Target, a FAS1 domain-containing protein from an archaeon: MENIKMLNIIEVTSKEGGFSTLLKAAKVAGLVDTLSNDGPFTLFAPTDDAFSKIPSETLKELLNEPEKLKKILEFHVVKGKIMTSAAKDMTEPMEVETLNGKKLKLDPFKHLINDEAQFVKPDVEADNGVIHIIDTVLMPS

Starting antibody Fv: VH: QVQLQQSGGGSVKPGGSLKLSCSASGFTISKYEMSWVRQTPEKRLEWVASMTSKGGTYYPDTVKGRFTISRDTVKNIVYLQMSSLRSEDTAMYYCVRYERPDYYWGQGTTVTVSS VL: DVLLTQTPLSLPVSLGEQASISCRSSQSLYTYFGINVLEWYLQKPGQSPKLLIYKASDRASGVPDRFSGSGSGTDFTLKISRVEAEDLGIYYCFQSLYGRPTFGGGTKLEIK

Modelled complex:
């Protein structure tokens, strides 16, 4: 059996395509090494379409504010590997602590992430975690 | 114990206004989605307003622009401001903690809109 | 918005008989989480609605096993294997996809 190297979260995200803004933001925020090498993580990955819902001036300002951008991106990352199959055993929404330190709500009963985002494609596996592709950028408030 | 104590109902003529109150105890309202659901005299249940834990509000088209949900997170109270009331708005109004595992319902407040 | 259509609107039964209530959804309630987000409620006279079934088939705490839910996607059924007097009232199906809840029109379960 041939040894197959699995891609890390950054490599899988890049291979999926449509994440140019997310990957740029991760580089500006200094999170590429963390997301590549540490883990396991669950990444809630907004598409380029999700970022287009943010006013262009607001997004431009965020890309020039690395520390604020880092807090927003860290709100998209949870330690551990959380697959959608966890909902089979859930009786209520689950709150999980993000790398930001703030909690993210996972609600399979309303089919919402953080009361705002829907899945585009969940359960995309990487060697250091799992990626859930989402249609809305999560804001920590 | 979770409790939702409602007040503020009554009778009003068409075009009038009322403000319903829902005092919560046993939990912090800003941690949950809070909603208003009404039951018509025909026993139909209709959702009429929600406020997410983050303070976002949303409404069905039947009441949008006429009803406003709000909250006072210090007093732990949820409100429903109703304006431009119509006879079709006559119902029992329930305040609901709208989040699993159990939705908690207030005791209900009657609103009657008639000439 | 998701339309839930219940049938029948009125269901007269004798005590001890089986009752069956149908709920049809205008769009699929099966989610990426691998669950059907359809619930059943019972409202007894003078009370607020109480949860019976969630995830289409899971009984809520304290609900007798004579209540069973089934179905997937758009078609759902609540069955009561042997109706008891305390089961009388109005049954509602309910969904809350994307935080925009809707209810079925209700089914009144009553004695013949």
């Amino acid at each position: 059996m041939e040894n197959i190297k699995m891609l890390n979260i950054i490599e899988v995200t890049s291979k999926e395509g449509g994440f140019s803004t997310l990957l740029k933001a991760a580089k500006v925020a200094g999170l590429v090494d963390t997301l590549s090498n540490d883990g396991p993580f669950t990444l809630f990955a907004p598409t380029d379409d999700a970022f287009s819902k943010i006013p262009s001036e607001t997004l431009k300002e965020l890309l020039n504010e690395p520390e604020k951008l880092k807090k927003i991106l860290e709100f998209h990352v949870v330690k551990g590997k959380i697959m959608t199959s966890a909902a089979k055993d859930m009786t209520e929404p689950m709150e999980v602590e993000t790398l930001n330190g703030k909690k993210l709500k996972l609600d399979p009963f309303k089919h919402l992430i953080n009361d705002e985002a829907q899945f585009v494609k969940p359960d995309v596996e990487a060697d250091n975690g799992v990626i859930h592709i989402i249609d809305t950028v999560l804001m920590p408030s | 114990q979770v409790q939702l104590q409602q007040s503020g109902g009554g009778s009003v003529k068409p075009g009038g206004s009322l403000k319903l109150s829902c005092s919560a105890s046993g939990f912090t309202i800003s941690k949950y989605e809070m909603s208003w659901v009404r039951q018509t005299p025909e026993k139909r249940l209709e959702w009429v307003a929600s406020m997410t834990s983050k303070g976002g509000t949303y409404y069905p088209d039947t009441v949008k622009g006429r009803f406003t949900i709000s909250r006072d997170t210090v007093k732990n109270i949820v409100y429903l401001q109703m304006s431009s009331l119509r006879s079709e708005d006559t119902a029992m109004y329930y305040c609901v903690r709208y989040e699993r595992p159990d939705y908690y319902w207030g005791q209900g407040t009657t609103v009657t809109v008639s000439s | 918005d998701v339309l839930l259509t219940q049938t029948p609107l009125s269901l007269p039964v004798s005590l001890g008989e089986q009752a069956s209530i149908s709920c049809r959804s205008s769009q699929s309630l099966y989610t990426y989480f691998g669950i059907n987000v359809l619930e059943w409620y019972l409202q007894k006279p003078g009370q607020s609605p109480k949860l019976l079934i969630y995830k289409a088939s899971d009984r809520a705490s304290g609900v007798p096993d004579r209540f069973s839910g089934s179905g997937s996607g758009t078609d759902f059924t609540l069955k009561i294997s042997r109706v008891e007097a305390e089961d009388l009232g109005i049954y509602y199906c309910f969904q809350s996809l994307y935080g925009r809840p809707t209810f079925g029109g209700g089914t009144k379960l009553e004695i013949k």

The site centred on the target's P108–F109–K110–H111–L112 stretch. Beside it lay a helix carrying T84 and A87, a nonpolar patch at F119 and P122, and the acidic E92, D115 and E116. Binder residues are marked HC (heavy chain) or LC (light chain), unmarked residues are the target's, and numbering is sequential along each chain. All structures, and all verdicts on whether binding rose, fell or held, came from computation rather than experiment.

The starting Fv served as the template, the design to beat. The first mutant combined LC Y32→F, LC F33→L, LC S96→D and LC Y98→F. The tyrosines had hydrogen-bonded to the V120 backbone and H111 respectively, LC F33 lay between the helix and H111, and LC S96 grazed F109 and K110. It scored level with the template and was set aside. LC D96 formed a salt bridge with K110, perhaps offsetting the loss of both tyrosine bonds.

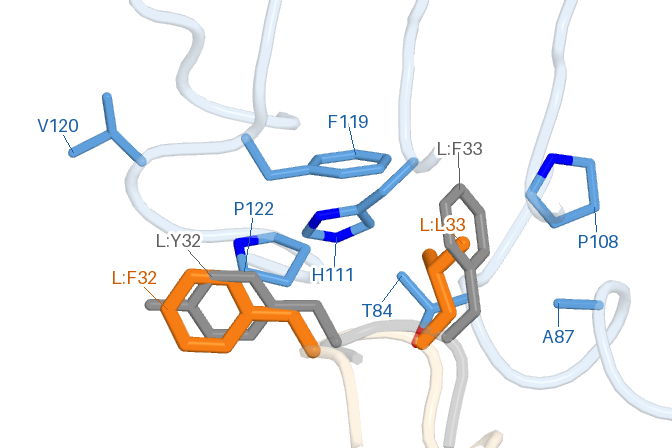
LC F33→L and LC Y32→F near A87, H111 and F119, with old side chains gray, new ones orange and target residues blue. The close-ups each come from a single predicted structure, whose polar contacts are dashed; the description keeps to bonds found in a majority of the models.

HC S53→G, HC P101→R, LC Y32→M and LC Y98→I altered the serine bonded to D115, the proline against E92 and both tyrosines flanking H111. This mutant scored far below the template. No reliable pose emerged, so the cause could not be traced.

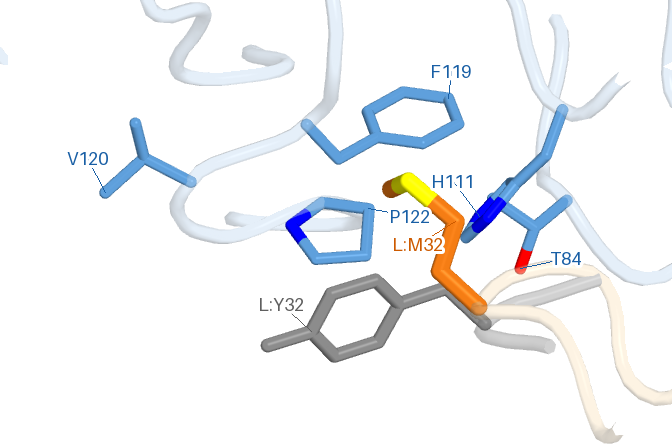
LC Y32→M, overlaid on the template's pose, near H111, F119 and P122.

HC E33→W replaced a CDR-H1 glutamate that paired with K110 but sat close to D115. Predicted affinity was much higher, and this became the template. The tryptophan rested against K110, L112 and D115 and hydrogen-bonded to D115, while HC E99 picked up a salt bridge to K110. The swap probably both relieved repulsion and filled nonpolar space.

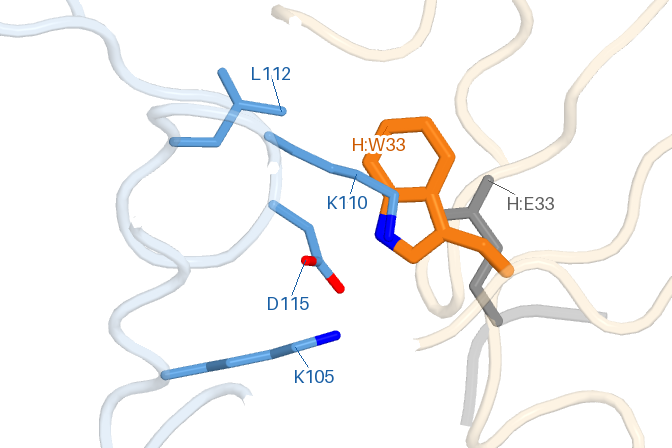
HC E33→W among K110, L112 and D115.

HC E99→S and LC F33→Y changed the acid bridging K105 and K110 and the ring lying against A87, P108 and F119. The pair came out behind in the prediction. The tyrosine kept the same neighbours, but the serine only brushed K110, making the lost salt bridges the likelier cause.

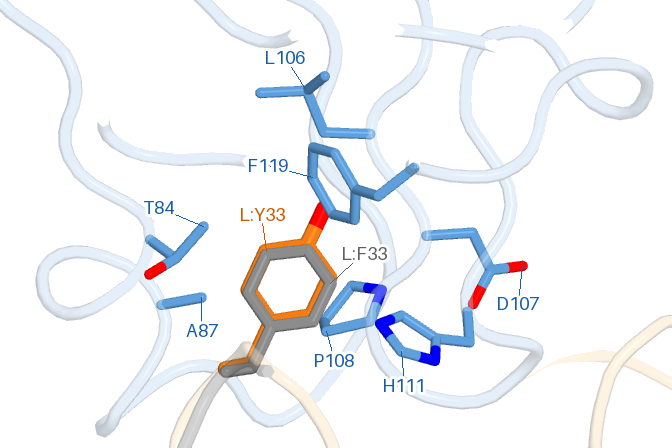
LC F33→Y beside A87, P108, H111 and F119.

The next mutant carried HC S53→K, HC E99→D, LC K55→R and LC S96→T. HC S53 had bonded to D115 and HC E99 to the lysines. LC K55 had bonded to the backbone of A87, K88 and M90, and LC S96 to that of F109. It was expected to be a much weaker binder. The aspartate and threonine preserved their contacts, but HC K53 lost the D115 bond and LC R55 the A87 bond, so either may have fitted poorly.

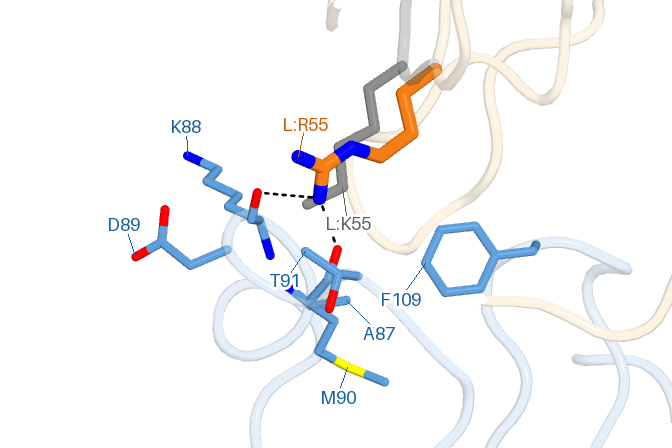
LC K55→R near A87, K88, M90 and F109.

LC F33→L, LC S96→R, LC L97→V and LC Y98→W changed the ring by the helix and the CDR-L3 residues along F109, K110 and H111. The mutant scored well below the template. LC R96 brought positive charge next to K110, and LC W98 lost touch with H111 and L112. Both plausibly hurt.

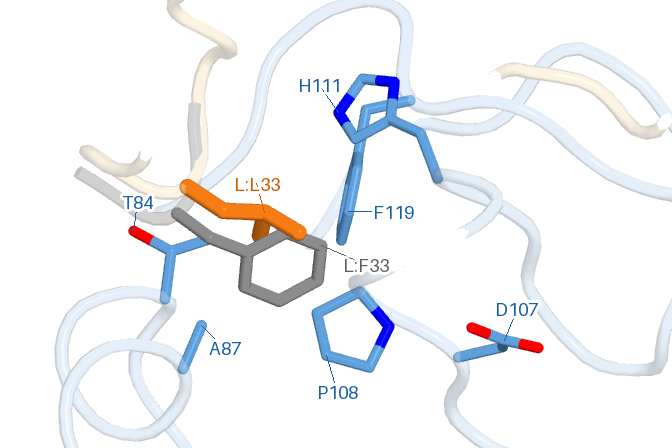
LC F33→L beside A87, P108, H111 and F119.

HC W33→A removed the ring covering K110, L112 and D115. Predicted affinity was lower. Alanine scarcely reached K110, suggesting that the tryptophan contributed through its own contacts, beyond displacing an acid.

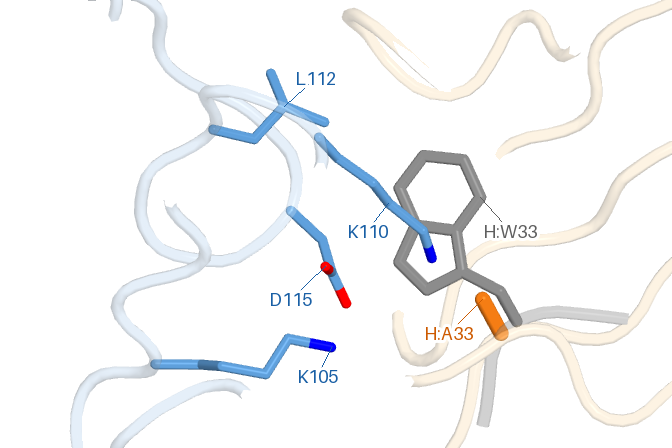
HC W33→A near K110, L112 and D115.

LC Y32→T and LC S96→E replaced the tyrosine against H111, F119 and P122 and the serine bonded to the F109 backbone. This mutant came out ahead in the prediction and took over as the template. The threonine hydrogen-bonded to H111, and the glutamate formed a salt bridge with K110 as HC E99 gave up its own. Either new partnership could explain the gain.

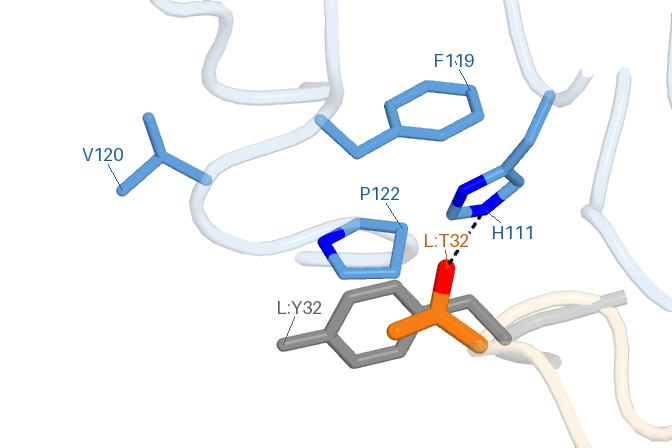
LC Y32→T near H111, F119 and P122.

HC Y98→R, HC R100→L, LC L97→N and LC Y98→G reworked both CDR3 loops. Both tyrosines had made backbone bonds to K110, HC R100 had touched T91 and F109, and LC L97 had leaned on H111. The mutant scored above the template and replaced it. The backbone bonds survived, LC N97 bonded to H111 and Q118, HC L100 lay against F109, and HC K54 gained a salt bridge to E116. Together these apparently outweighed the lost tyrosine packing and the charge of HC R98 near K110.

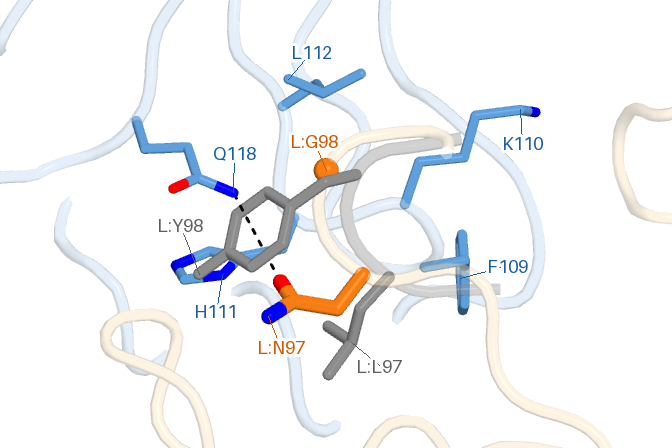
LC Y98→G and LC L97→N along K110, H111 and Q118.

HC K54→L, HC E99→L, HC L100→E and LC G99→N came next. HC K54 had engaged N114, E116 and M139, HC E99 had paired with K105, HC L100 had touched F109, and LC G99 had skirted K110 and L112. Predicted affinity was far lower. The model gave no trustworthy pose, though removing salt-bridging residues may have contributed.

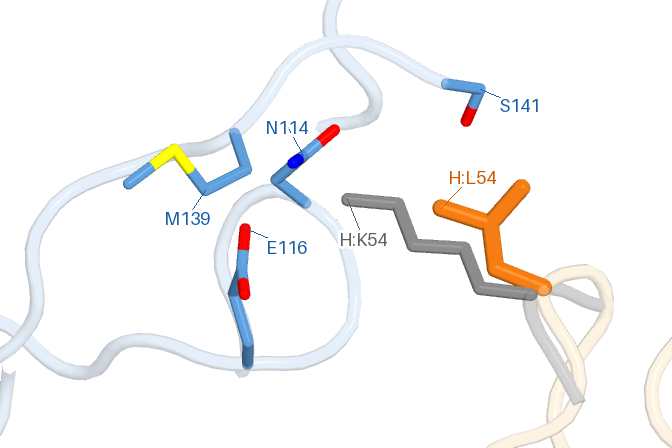
HC K54→L, overlaid on the template's pose, near N114, E116 and M139.

HC P101→L changed the CDR-H3 proline resting on E92. It scored below the template. The leucine found no stable contact, and HC S53 and HC K54 lost their links to D115 and E116. The rigid proline may have helped position the heavy chain.

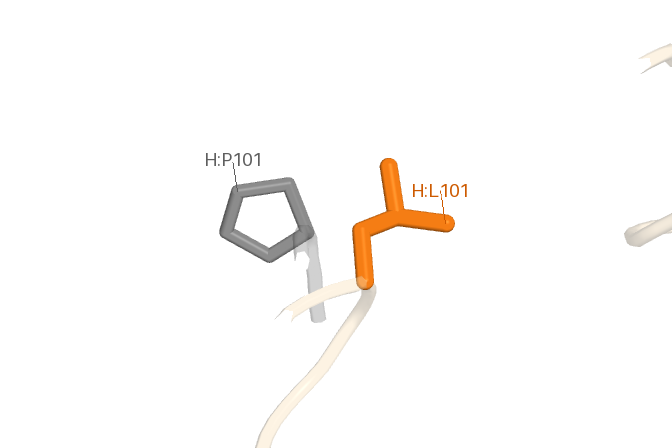
HC P101→L, with the earlier binder overlaid on the new pose and no target residue near enough to draw.

HC K54→R, HC L100→Q, LC T32→S and LC Y54→R altered the lysine by N114 and E116, the leucine on F109, the threonine on H111 and a framework tyrosine covering T91 and F109. This was expected to be a weaker binder. Most contacts persisted, but HC R54 lost the N114 bonds and LC R54 only grazed the tyrosine's partners. Either might account for the drop.

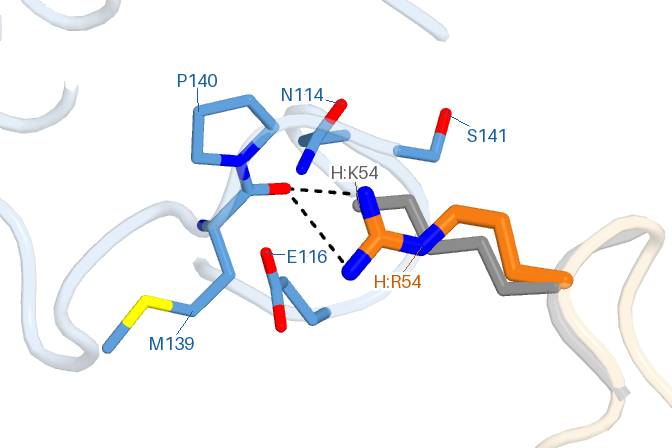
HC K54→R near N114, E116, M139 and S141.

LC T32→F exchanged the threonine bonded to H111 for a ring. It came out behind in the prediction. The phenylalanine lay against F119, V120 and P122, but that packing seemingly did not repay the lost hydrogen bond.

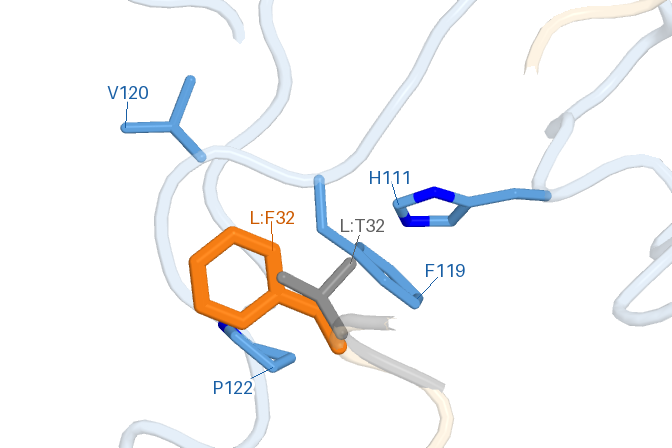
LC T32→F near H111, F119, V120 and P122.

HC T52→H, LC F33→I, LC Y54→K and LC N97→Q changed a threonine grazing D115, the rings on P108 and F109, and the asparagine bonded to H111 and Q118. The mutant scored far below the template. The histidine reached D115 and E116 and the isoleucine stayed packed. However, LC K54 left F109, LC Q97 lost the asparagine's bonds and HC K54 lost its E116 bridge, so the damage was probably shared.

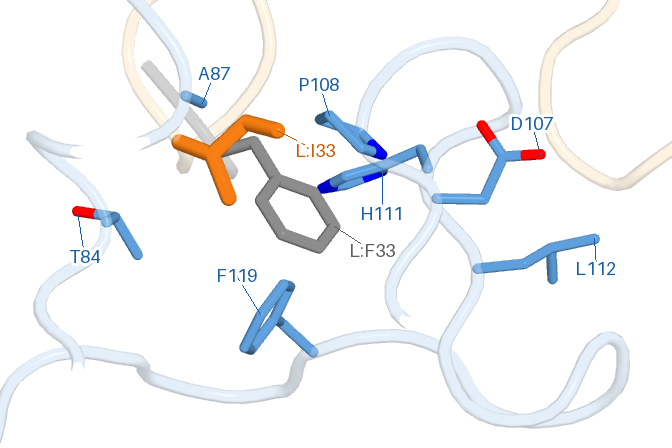
LC F33→I beside A87, P108, H111 and F119.

HC W33→E and LC T31→L replaced the ring over K110, L112 and D115 and a threonine touching H111. Predicted affinity was much lower. The glutamate paired with K110 but gave up L112 and D115, consistent with the earlier preference for tryptophan. The leucine still touched H111, and its share of the loss was unclear.

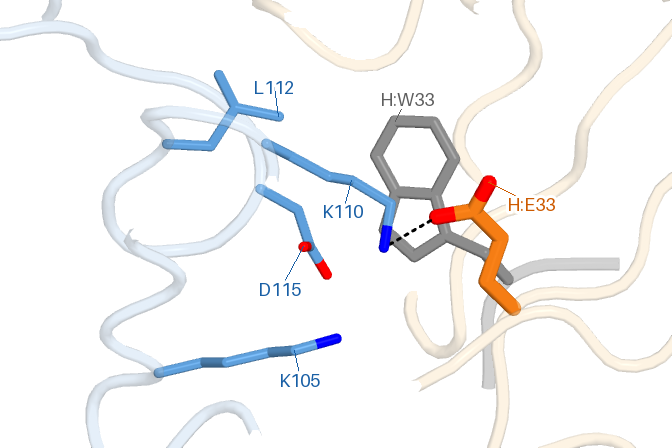
HC W33→E among K110, L112 and D115.

LC T31→A trimmed that same threonine against H111. It came out far behind in the prediction. Alanine still touched H111, and although LC Y54 slipped off T91, the contacts did not explain so large a drop.

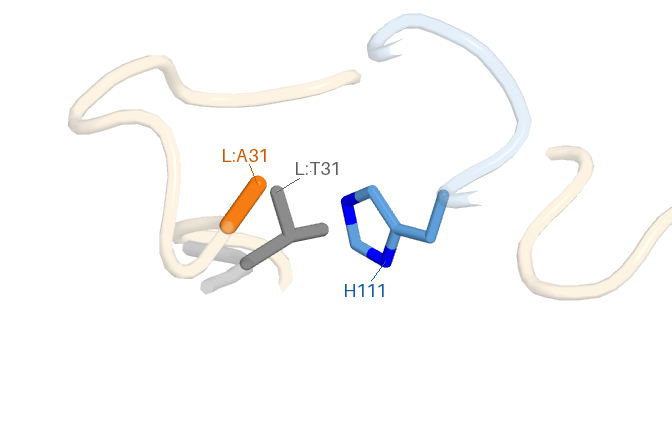
LC T31→A beside H111.

HC L100→M changed the leucine lying on F109. Predicted affinity was essentially unchanged, and the template stayed. Methionine also lay on F109, suggesting that either nonpolar side chain served.

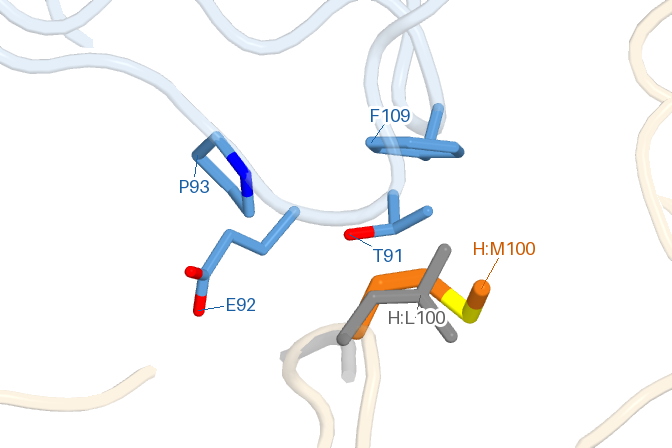
HC L100→M near T91, E92, P93 and F109.

The best design carried HC E33→W, HC Y98→R, HC R100→L, LC Y32→T, LC S96→E, LC L97→N and LC Y98→G. It scored far above the starting Fv, with a confidently modelled interface.

Its sequence: VH: QVQLQQSGGGSVKPGGSLKLSCSASGFTISKYWMSWVRQTPEKRLEWVASMTSKGGTYYPDTVKGRFTISRDTVKNIVYLQMSSLRSEDTAMYYCVRRELPDYYWGQGTTVTVSS VL: DVLLTQTPLSLPVSLGEQASISCRSSQSLYTTFGINVLEWYLQKPGQSPKLLIYKASDRASGVPDRFSGSGSGTDFTLKISRVEAEDLGIYYCFQENGGRPTFGGGTKLEIK

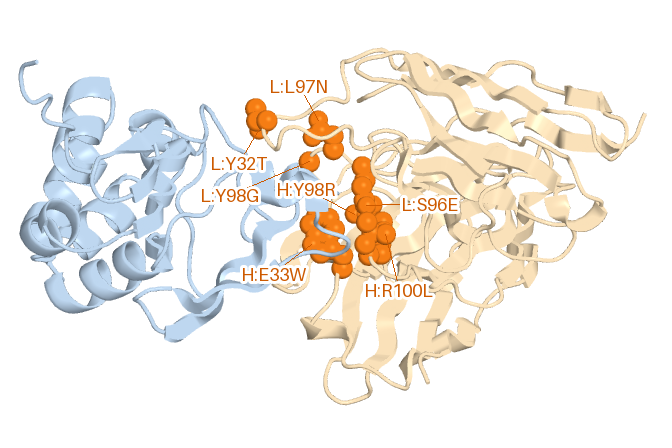
The whole final complex, with the target pale blue, the binder pale orange and side chains that differ from the start as orange spheres.

For this target, the predictions favored a binder wrapped around F109, K110 and H111. The clearest preference was tryptophan at HC 33, covering K110 and L112 and bonding to D115. Single swaps also supported threonine at LC 31 and LC 32, both against H111, and proline at HC 101 by E92. Leucine and methionine suited HC 100 about equally.

Other preferences rested on combined swaps and were less certain. The predictions favored glutamate at LC 96 near K110, though its salt bridge did not persist in the best design, and at HC 99 for K105. They also favored asparagine at LC 97 for H111 and Q118, lysine at HC 54 for E116, lysine at LC 55 for the backbone at the helix end, and rings at LC 33 and LC 54 on P108 and F109. HC 98 and LC 98 held K110 through their backbones and tolerated very different side chains.

The swaps to avoid, by these predictions, were an acid or alanine at HC 33, alanine at LC 31, phenylalanine in place of LC T32 and leucine at HC 101. More tentatively, the same went for positive charge at LC 54 or LC 96.